# A nanobody on the helices and loops of antibiotic biosynthesis monooxygenase

The surface this binder covers on antibiotic biosynthesis monooxygenase is built mostly from helices and loops, with aromatic and small nonpolar side chains lying among acidic ones. The binder is a 116-residue nanobody. All structures and binding effects here are computed rather than measured, and may be mistaken.

Target sequence: MIMRTWRGWTRREDADAYADYLMETGHPGYVSTPGNQGVTFTRRDDGDRTEFFLVTLWESWEAVRAFAGDEPGTAVFYPQDDRYLVDRETTVDHFEVFAH

Starting nanobody: QLQLVESGGGLVQAGGSLRLSCTASGSTYSMGWFRQGPGKEREFVAVISRSGRYTYYVDSVKGRFTISRDNAKNTLYLQMNSLKSEDTAVYYCAANDRPPVALDYWGKGTRVTVSS

The two are predicted to dock like this:
């Protein structure tokens, strides 16, 4: 089982709108993807910003690569992400899950 | 709106082979095959990455089915070998047009019947 992680930051006043955007566009897409084993989106306020920490679980590297292609460690962004994000990771981290 | 059209379904004897095709009306990212047997829920069969380099299969078809794609023709394939009666289903092509969106474009399906 492979865990994928990504972080992004919004202004605090934009955090609810970004959470809604993620629930409309990103979250359902992951849940329905073949080989996906779970989706956990989290947030916490940090001063005038809100950190988003997005976690997805995958059955295998085969599932990850079929989903993400040749460069699974490179984050993919759309123009609407620029509306919300004041900072972001440009990479996606991968971890082997040894206990779940 | 991306449109997907499946073809190549038919009647085949157990142990036989069949090749399905799916032509997309435009550019696609990931593509896959799903199937729905009589009285069953739709289930995942196989998915292939944009480049065609990476594939992922349900365990029940590993070693028997091969997913591939020809991006110059906007066409997805499923080569089905060593067919079994439990492979009888309507086979659906699915795709997305950009990551990380779900496979949210679907064809109308092509019927595969595997006789004993």
């Amino acid at each position: 089982m492979i865990m994928r992680t990504w972080r992004g930051w919004t202004r605090r006043e934009d955090a609810d709108a970004y959470a809604d955007y993620l629930m409309e566009t990103g979250h359902p897409g992951y849940v329905s993807t073949p080989g996906n084993q779970g989706v956990t989106f989290t947030r916490r306020d940090d001063g005038d910003r809100t950190e988003f920490f997005l976690v997805t679980l995958w059955e295998s590297w085969e599932a990850v690569r079929a989903f993400a292609g040749d460069e699974p460690g490179t984050a993919v962004f759309y123009p609407q992400d620029d509306r919300y994000l004041v900072d972001r990771e440009t990479t996606v981290d991968h971890f082997e899950v040894f206990a779940h | 709106q991306l449109q997907l059209v499946e073809s190549g379904g038919g009647l085949v004897q157990a142990g036989g082979s069949l090749r399905l095709s799916c032509t997309a009306s435009g550019s696609t990212y990931s593509m896959g095959w799903f199937r729905q047997g009589p009285g069953k829920e739709r289930e995942f069969v196989a998915v292939i990455s944009r480049s065609g380099r990476y594939t992922y299969y349900v365990d029940s078809v590993k070693g028997r089915f091969t997913i591939s794609r020809d991006n110059a023709k906007n066409t997805l394939y499923l080569q089905m070998n060593s067919l079994k009666s439990e492979d009888t289903a309507v086979y659906y092509c699915a795709a997305n047009d950009r990551p990380p969106v779900a496979l949210d474009y679907w064809g109308k399906g092509t019927r595969v019947t595997v006789s004993s």

Numbering runs sequentially along each chain, without an antibody scheme. At the start, binder Phe44, Val47 and Tyr56 gather around target Pro34, while binder Ser30 and Ser49 meet target Ala66. The nanobody's third binding loop, CDR3, lays Arg98, Pro99 and Pro100 against target Tyr78.

Each step makes one or two mutations in the template, meaning the best binder so far, and is judged against it.

## Around target Tyr78, Ala66 and Gly29

Q: What is the binding outcome of P100G?

A: A predicted reduction. Binder Pro100 rests against three target rings, Tyr30, Phe67 and Tyr78, whereas the glycine variant cannot be placed reliably on the target. Glycine has no side chain, so it probably leaves that aromatic surface uncovered.

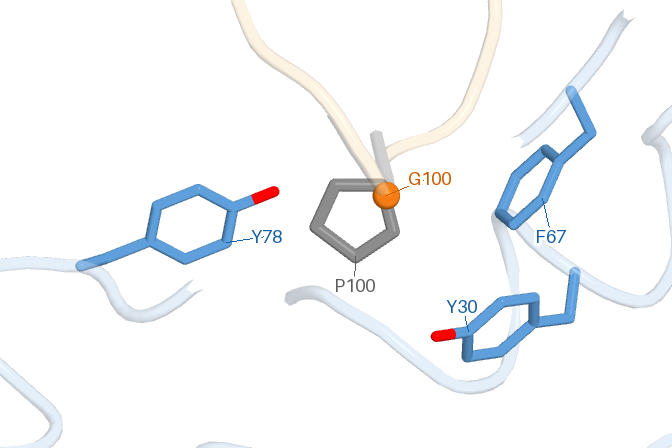
P100G is shown with the old side chain in gray, the new residue in orange, and target Tyr30, Phe67 and Tyr78 in blue. Only one of the repeated predictions is pictured each time, with dashes for its possible hydrogen bonds; the description keeps to bonds found in a majority of the models.

Q: Does I48D help or hurt?

A: It hurts, by prediction. Binder Ile48 only grazes target Ala66, so lost contact hardly explains why the aspartate variant has no dependable pose. A charge in place of a hydrophobic side chain may disturb the nanobody's own packing.

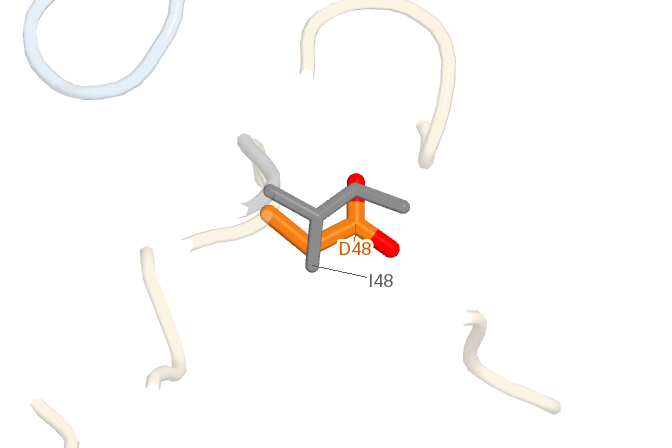
The I48D site, with no target residue near enough to draw.

Q: Suppose we introduce A102V. What happens to binding?

A: Predicted binding decreases, and the starting design remains the template. Binder Ala102 sits against target Gly29, in a helix, and with valine the complex becomes uncertain. A helical glycine lets a partner come very close, perhaps too close for a branched side chain.

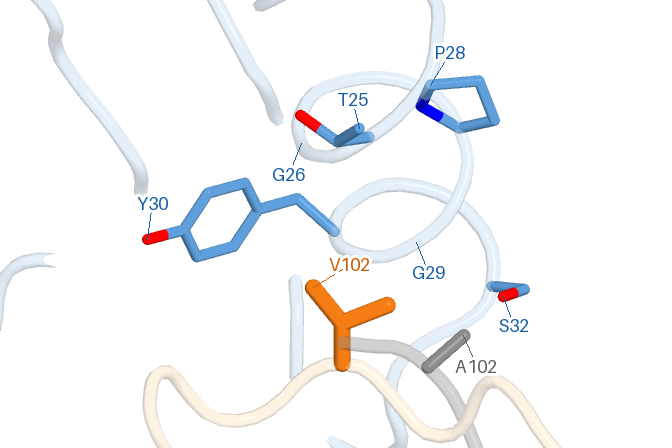
A102V beside target Thr25, Gly26, Pro28, Gly29, Tyr30 and Ser32.

Q: Would we regret ordering S30M+V101S?

A: No, predicted binding improves greatly, and this becomes the template. Binder Ser30 hydrogen-bonds to the backbone of target Ala66, while Met30 instead packs against Ala66 and Phe67. Binder residue 101 only brushes target Gly29, as either valine or serine. Flexible, nonpolar methionine plausibly suits its hydrophobic neighbours, but the mutations arrive together, so neither can claim the gain alone.

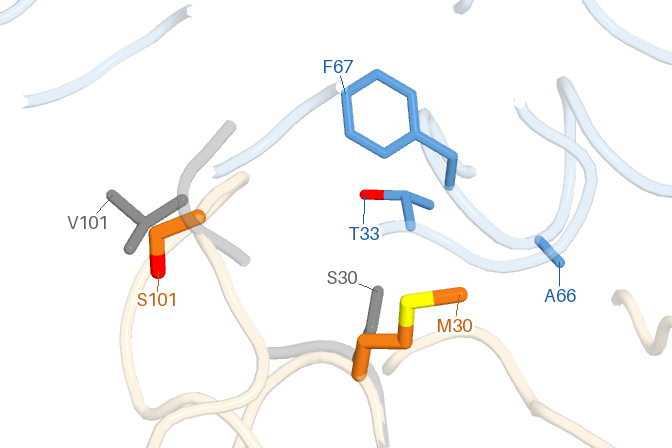
S30M+V101S with target Thr33, Ala66 and Phe67.

Q: What happens when the binder carries P100G+A102R?

A: Binding is expected to deteriorate sharply. In this template, binder Pro100 lies on target Phe67 and Val76, and binder Ala102 skims target Gly29 and Ser32. The variant finds no convincing pose. It may both empty one site and crowd another, though their shares cannot be separated.

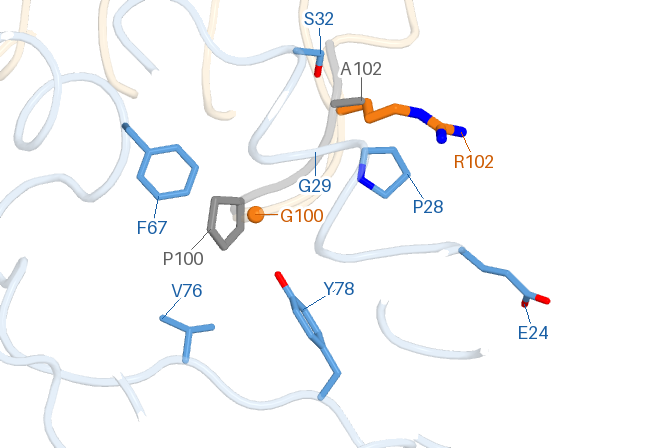
P100G+A102R laid onto the template's pose, near target Gly29, Ser32, Phe67, Val76 and Tyr78.

## From target Glu59 across the helices

Q: What is the binding outcome of Y56R?

A: A large predicted reduction. Binder Tyr56 spreads over target Pro34, Gly35, Glu59, Glu62 and Ala63 and hydrogen-bonds to Glu59. Arginine keeps Pro34 and forms a salt bridge with Glu59, but the pose shifts. Binder Tyr54 leaves target Arg65 for Glu59 and Glu62, binder Phe34 loses target Pro34, and binder Arg53 loses its salt bridge to target Asp70. The new charge pair apparently cannot replace a broad aromatic face.

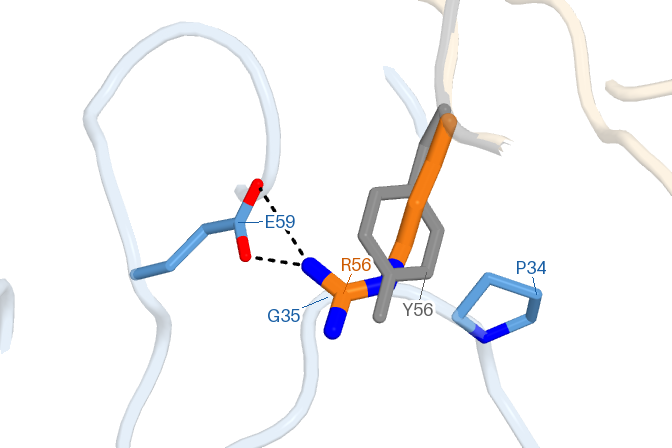
Y56R with target Pro34, Gly35 and Glu59, the template laid onto the new pose.

Q: Does M30V help or hurt?

A: It hurts badly in the prediction. Binder Met30 reaches target Ala66 and Phe67, while the valine variant has no trustworthy placement. Both side chains are nonpolar, which suggests that reach or shape matters here beyond hydrophobicity.

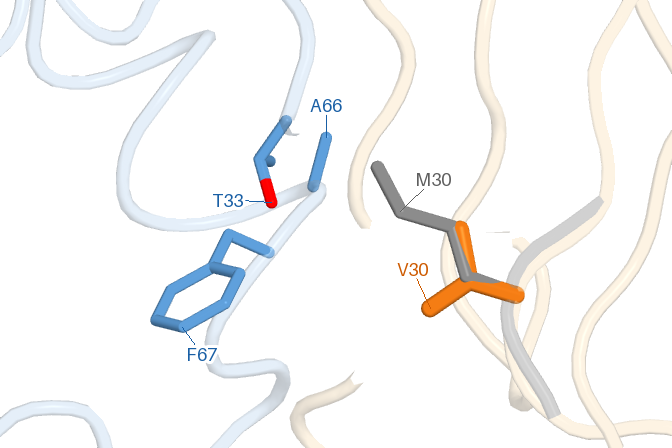
M30V laid onto the template's pose, beside target Thr33, Ala66 and Phe67.

Q: Say we introduce S101L. What happens to binding?

A: Computed binding falls steeply. Binder Ser101 makes only glancing contact with target Gly29, yet leucine leaves the complex unresolved. That contact explains little, although a bulky side chain might not fit so near the helix.

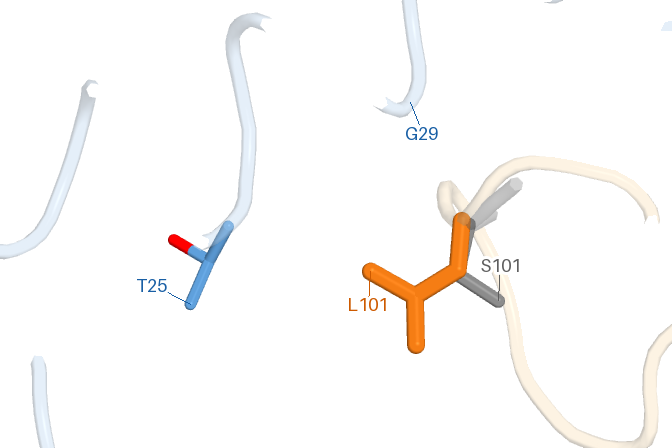
S101L laid onto the template's pose, beside target Thr25 and Gly29.

Q: Would we regret ordering I48M+Y56I?

A: Probably, as predicted binding gets much worse. Binder Ile48 scarcely meets target Ala66, whereas binder Tyr56 covers the target's Pro34 region and hydrogen-bonds to Glu59. No reliable pose emerges for the pair. Losing the tyrosine ring and hydroxyl is a plausible cause, but the methionine may contribute.

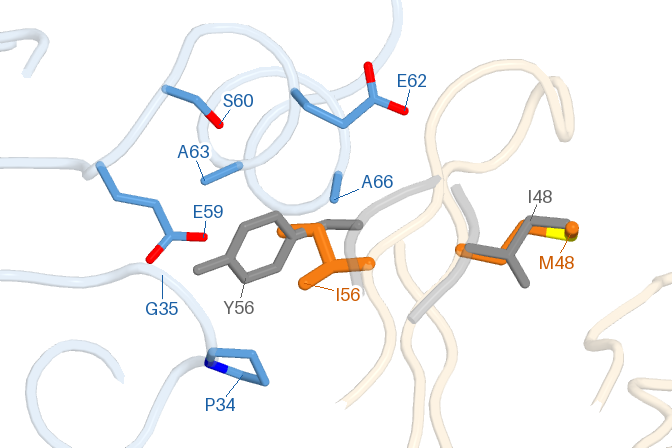
I48M+Y56I among target Pro34, Gly35, Glu59, Glu62, Ala63 and Ala66.

Q: What happens when the binder carries M30V+S51R?

A: Binding is predicted to deteriorate severely. In the template, Met30 presses on target Ala66 and Phe67, and binder Ser51 just reaches target Asp70. Arginine could in principle pair with that aspartate, but there is no credible pose to show it. M30V is already costly alone, and S51R does not rescue it.

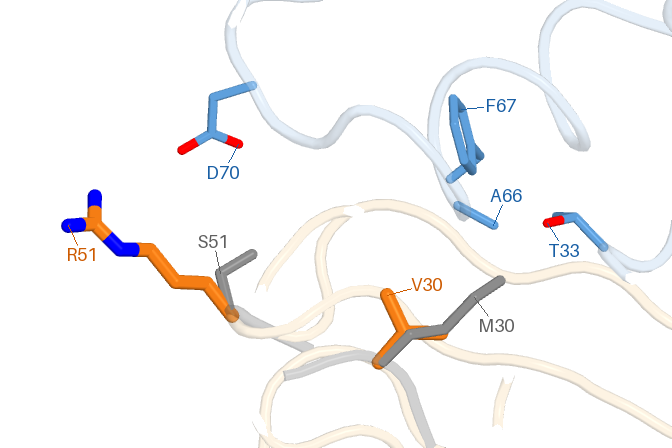
M30V+S51R laid onto the template's pose, with target Thr33, Ala66, Phe67 and Asp70.

## The target stretch from Phe67 to Tyr78

Q: What is the binding outcome of R98F+P100M?

A: A large computed reduction. Binder Arg98 leans on target Tyr78, and binder Pro100 on target Phe67 and Val76. Phenylalanine and methionine look chemically reasonable for such partners, yet the variant cannot be positioned with confidence. The contacts do not tell us which mutation is responsible.

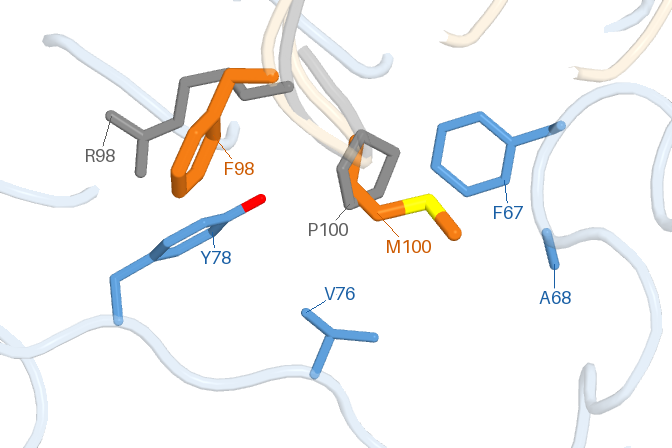
R98F+P100M laid onto the template's pose, with target Phe67, Ala68, Val76 and Tyr78.

Q: Does R53H help or hurt?

A: Neither, as predicted binding is about the same. The salt bridge from binder Arg53 to target Asp70 becomes a hydrogen bond from histidine, so a polar partner may be enough here. The template keeps Arg53.

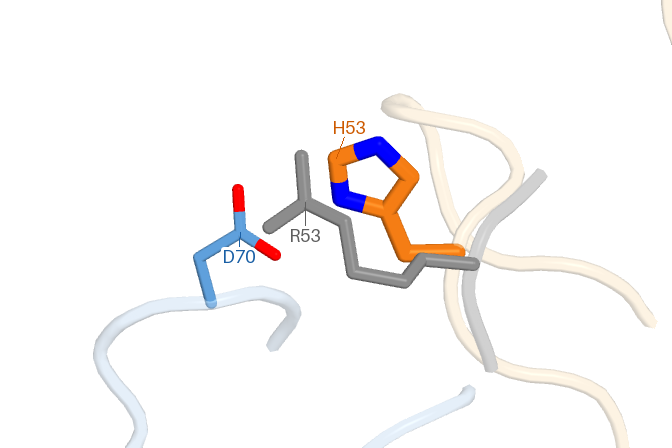
R53H next to target Asp70.

Q: Suppose we introduce P100E. What happens to binding?

A: Predicted binding increases greatly, and this variant becomes the template. Like the proline, binder Glu100 packs against target Phe67 and Val76, but it adds target Ala68 and a salt bridge to Arg4, on a target strand. Its methylene groups seem to cover the nonpolar patch while its carboxylate reaches the positive charge. Elsewhere, binder Ser51 gains a hydrogen bond to target Asp70, and binder Pro99 gains contact with target Val76.

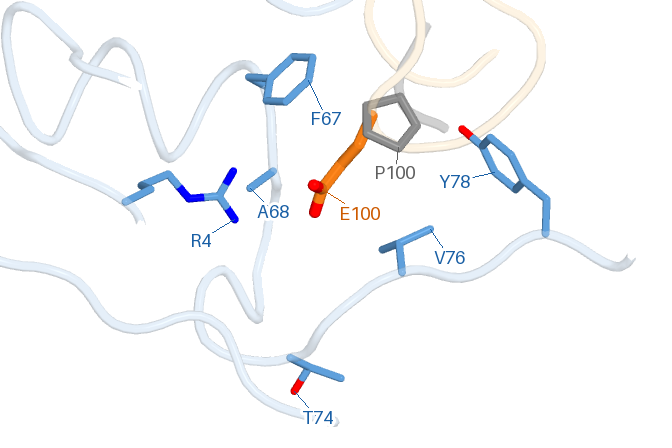
P100E with target Arg4, Phe67, Ala68, Thr74, Val76 and Tyr78.

Q: Would we regret ordering E100G?

A: Probably, since modelled binding gets far worse. The salt bridge to target Arg4 and the packing on Phe67, Ala68 and Val76 disappear, and the pose shifts. Binder Gly100 makes a backbone hydrogen bond to target Tyr78, apparently poor compensation for a whole side chain.

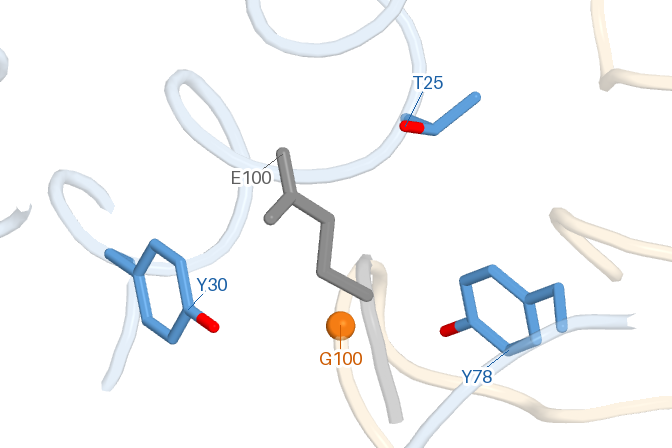
E100G with target Thr25, Tyr30 and Tyr78, the template laid onto the new pose.

Q: What happens when the binder carries R98P+E100G?

A: Binding is expected to deteriorate sharply. Binder Pro98 rests on target Tyr78 as the arginine does, but binder Gly100 gives up the bridge to target Arg4 and merely grazes Gly29, Phe67 and Tyr78. Binder Ser51 also loses its bond to target Asp70, and binder Pro99 its contact with target Val76. E100G alone causes a large drop, so the effect of Pro98 remains unclear.

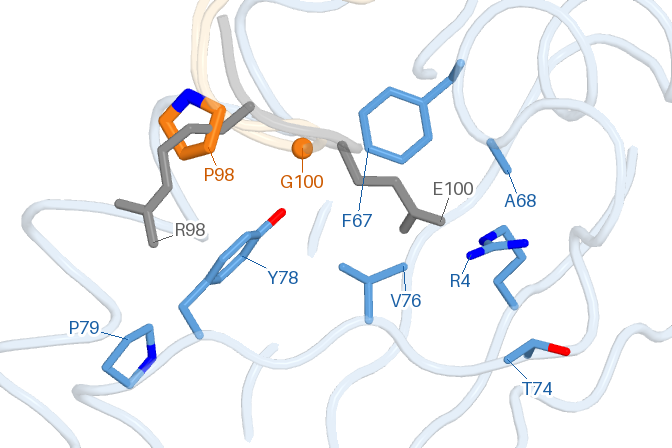
R98P+E100G near target Arg4, Phe67, Ala68, Val76 and Tyr78.

## The target's Pro34 loop and its neighbours

Q: What is the binding outcome of V47Y+R53N?

A: A large predicted reduction. Binder Val47 touches target Pro34, while tyrosine covers target Thr33, Pro34 and Ala66 and hydrogen-bonds to the backbones of Pro34 and Ala63. Binder Tyr54 also picks up target Ala66. Meanwhile, binder Asn53 hardly reaches target Asp70, and the salt bridge is gone. That loss, strain from the larger ring, or both could be responsible. Added contacts do not guarantee a better design.

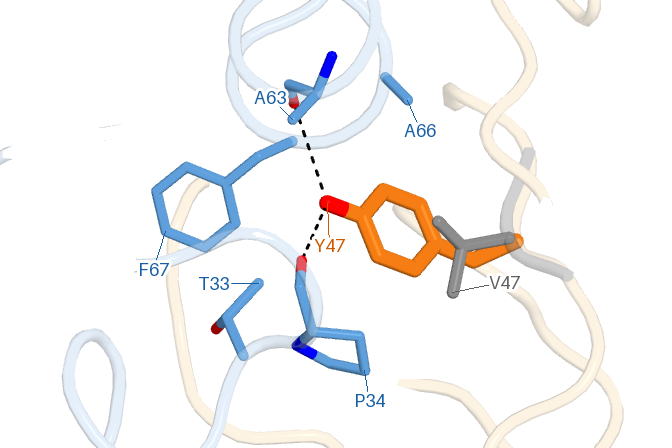
V47Y with target Thr33, Pro34, Ala63, Ala66 and Phe67.

Q: Does Y56P help or hurt?

A: It hurts greatly, by prediction. Binder Tyr56 lies across target Pro34, Gly35, Glu62 and Ala63 and hydrogen-bonds to Glu59, whereas proline keeps no consistent contact. Binder Tyr54 trades target Gly69 for Ala66, and binder Pro99 loses its packing on target Tyr78. As with the other replacements here, the missing ring and hydroxyl are a likely explanation.

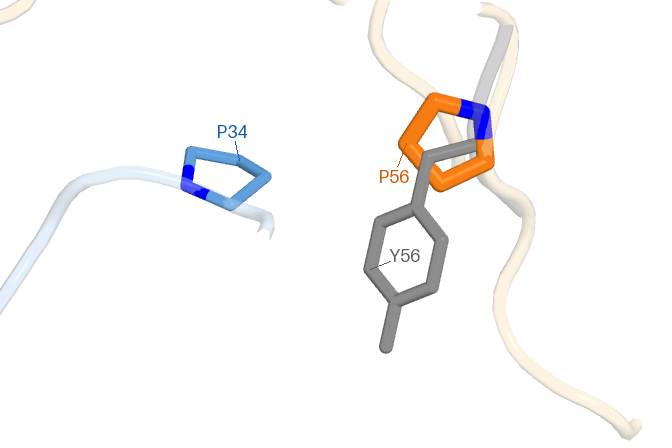
Y56P beside target Pro34, the template laid onto the new pose.

## The whole interface

The best design of the series carries S30M+P100E+V101S. It is predicted to bind far better than the start, and its interface is modelled with confidence.

Final nanobody: QLQLVESGGGLVQAGGSLRLSCTASGSTYMMGWFRQGPGKEREFVAVISRSGRYTYYVDSVKGRFTISRDNAKNTLYLQMNSLKSEDTAVYYCAANDRPESALDYWGKGTRVTVSS

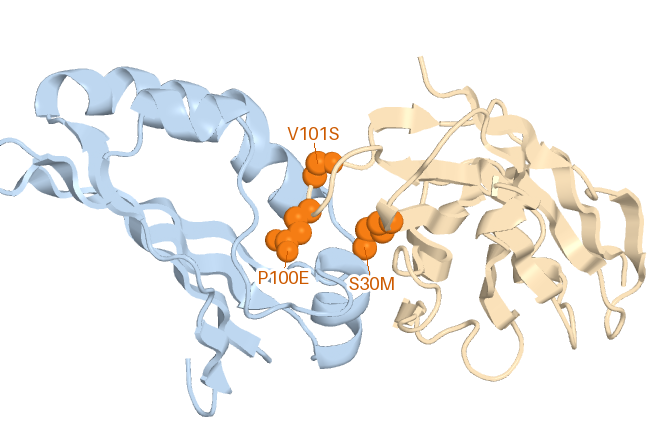
The final complex, with the target in pale blue, the binder in pale orange, and the side chains changed by S30M+P100E+V101S as orange spheres.

What does this target want from a binder? The predictions favor side chains that combine packing with a polar tip. Glutamate at binder position 100 crosses target Phe67, Ala68 and Val76 to reach Arg4, and tyrosine at binder position 56 covers target Pro34 and the nearby helix while bonding to Glu59. They also favor long, nonpolar methionine at binder position 30, against target Thr33, Ala66 and Phe67, together with a small serine at binder position 101.

Around these, the favored design keeps binder Phe34, Phe44 and Val47 on target Pro34, and binder Arg98 and Pro99 on target Tyr78, although none is varied alone. Target Asp70 is met by binder Ser51, Tyr54 and Arg53, with histidine serving about as well at 53.

The predictions argue against glycine at binder position 100, valine at 30, aspartate at 48, and giving up the tyrosine at 56. They also disfavor extra bulk at 101 and 102, where the binder passes close to target Gly29.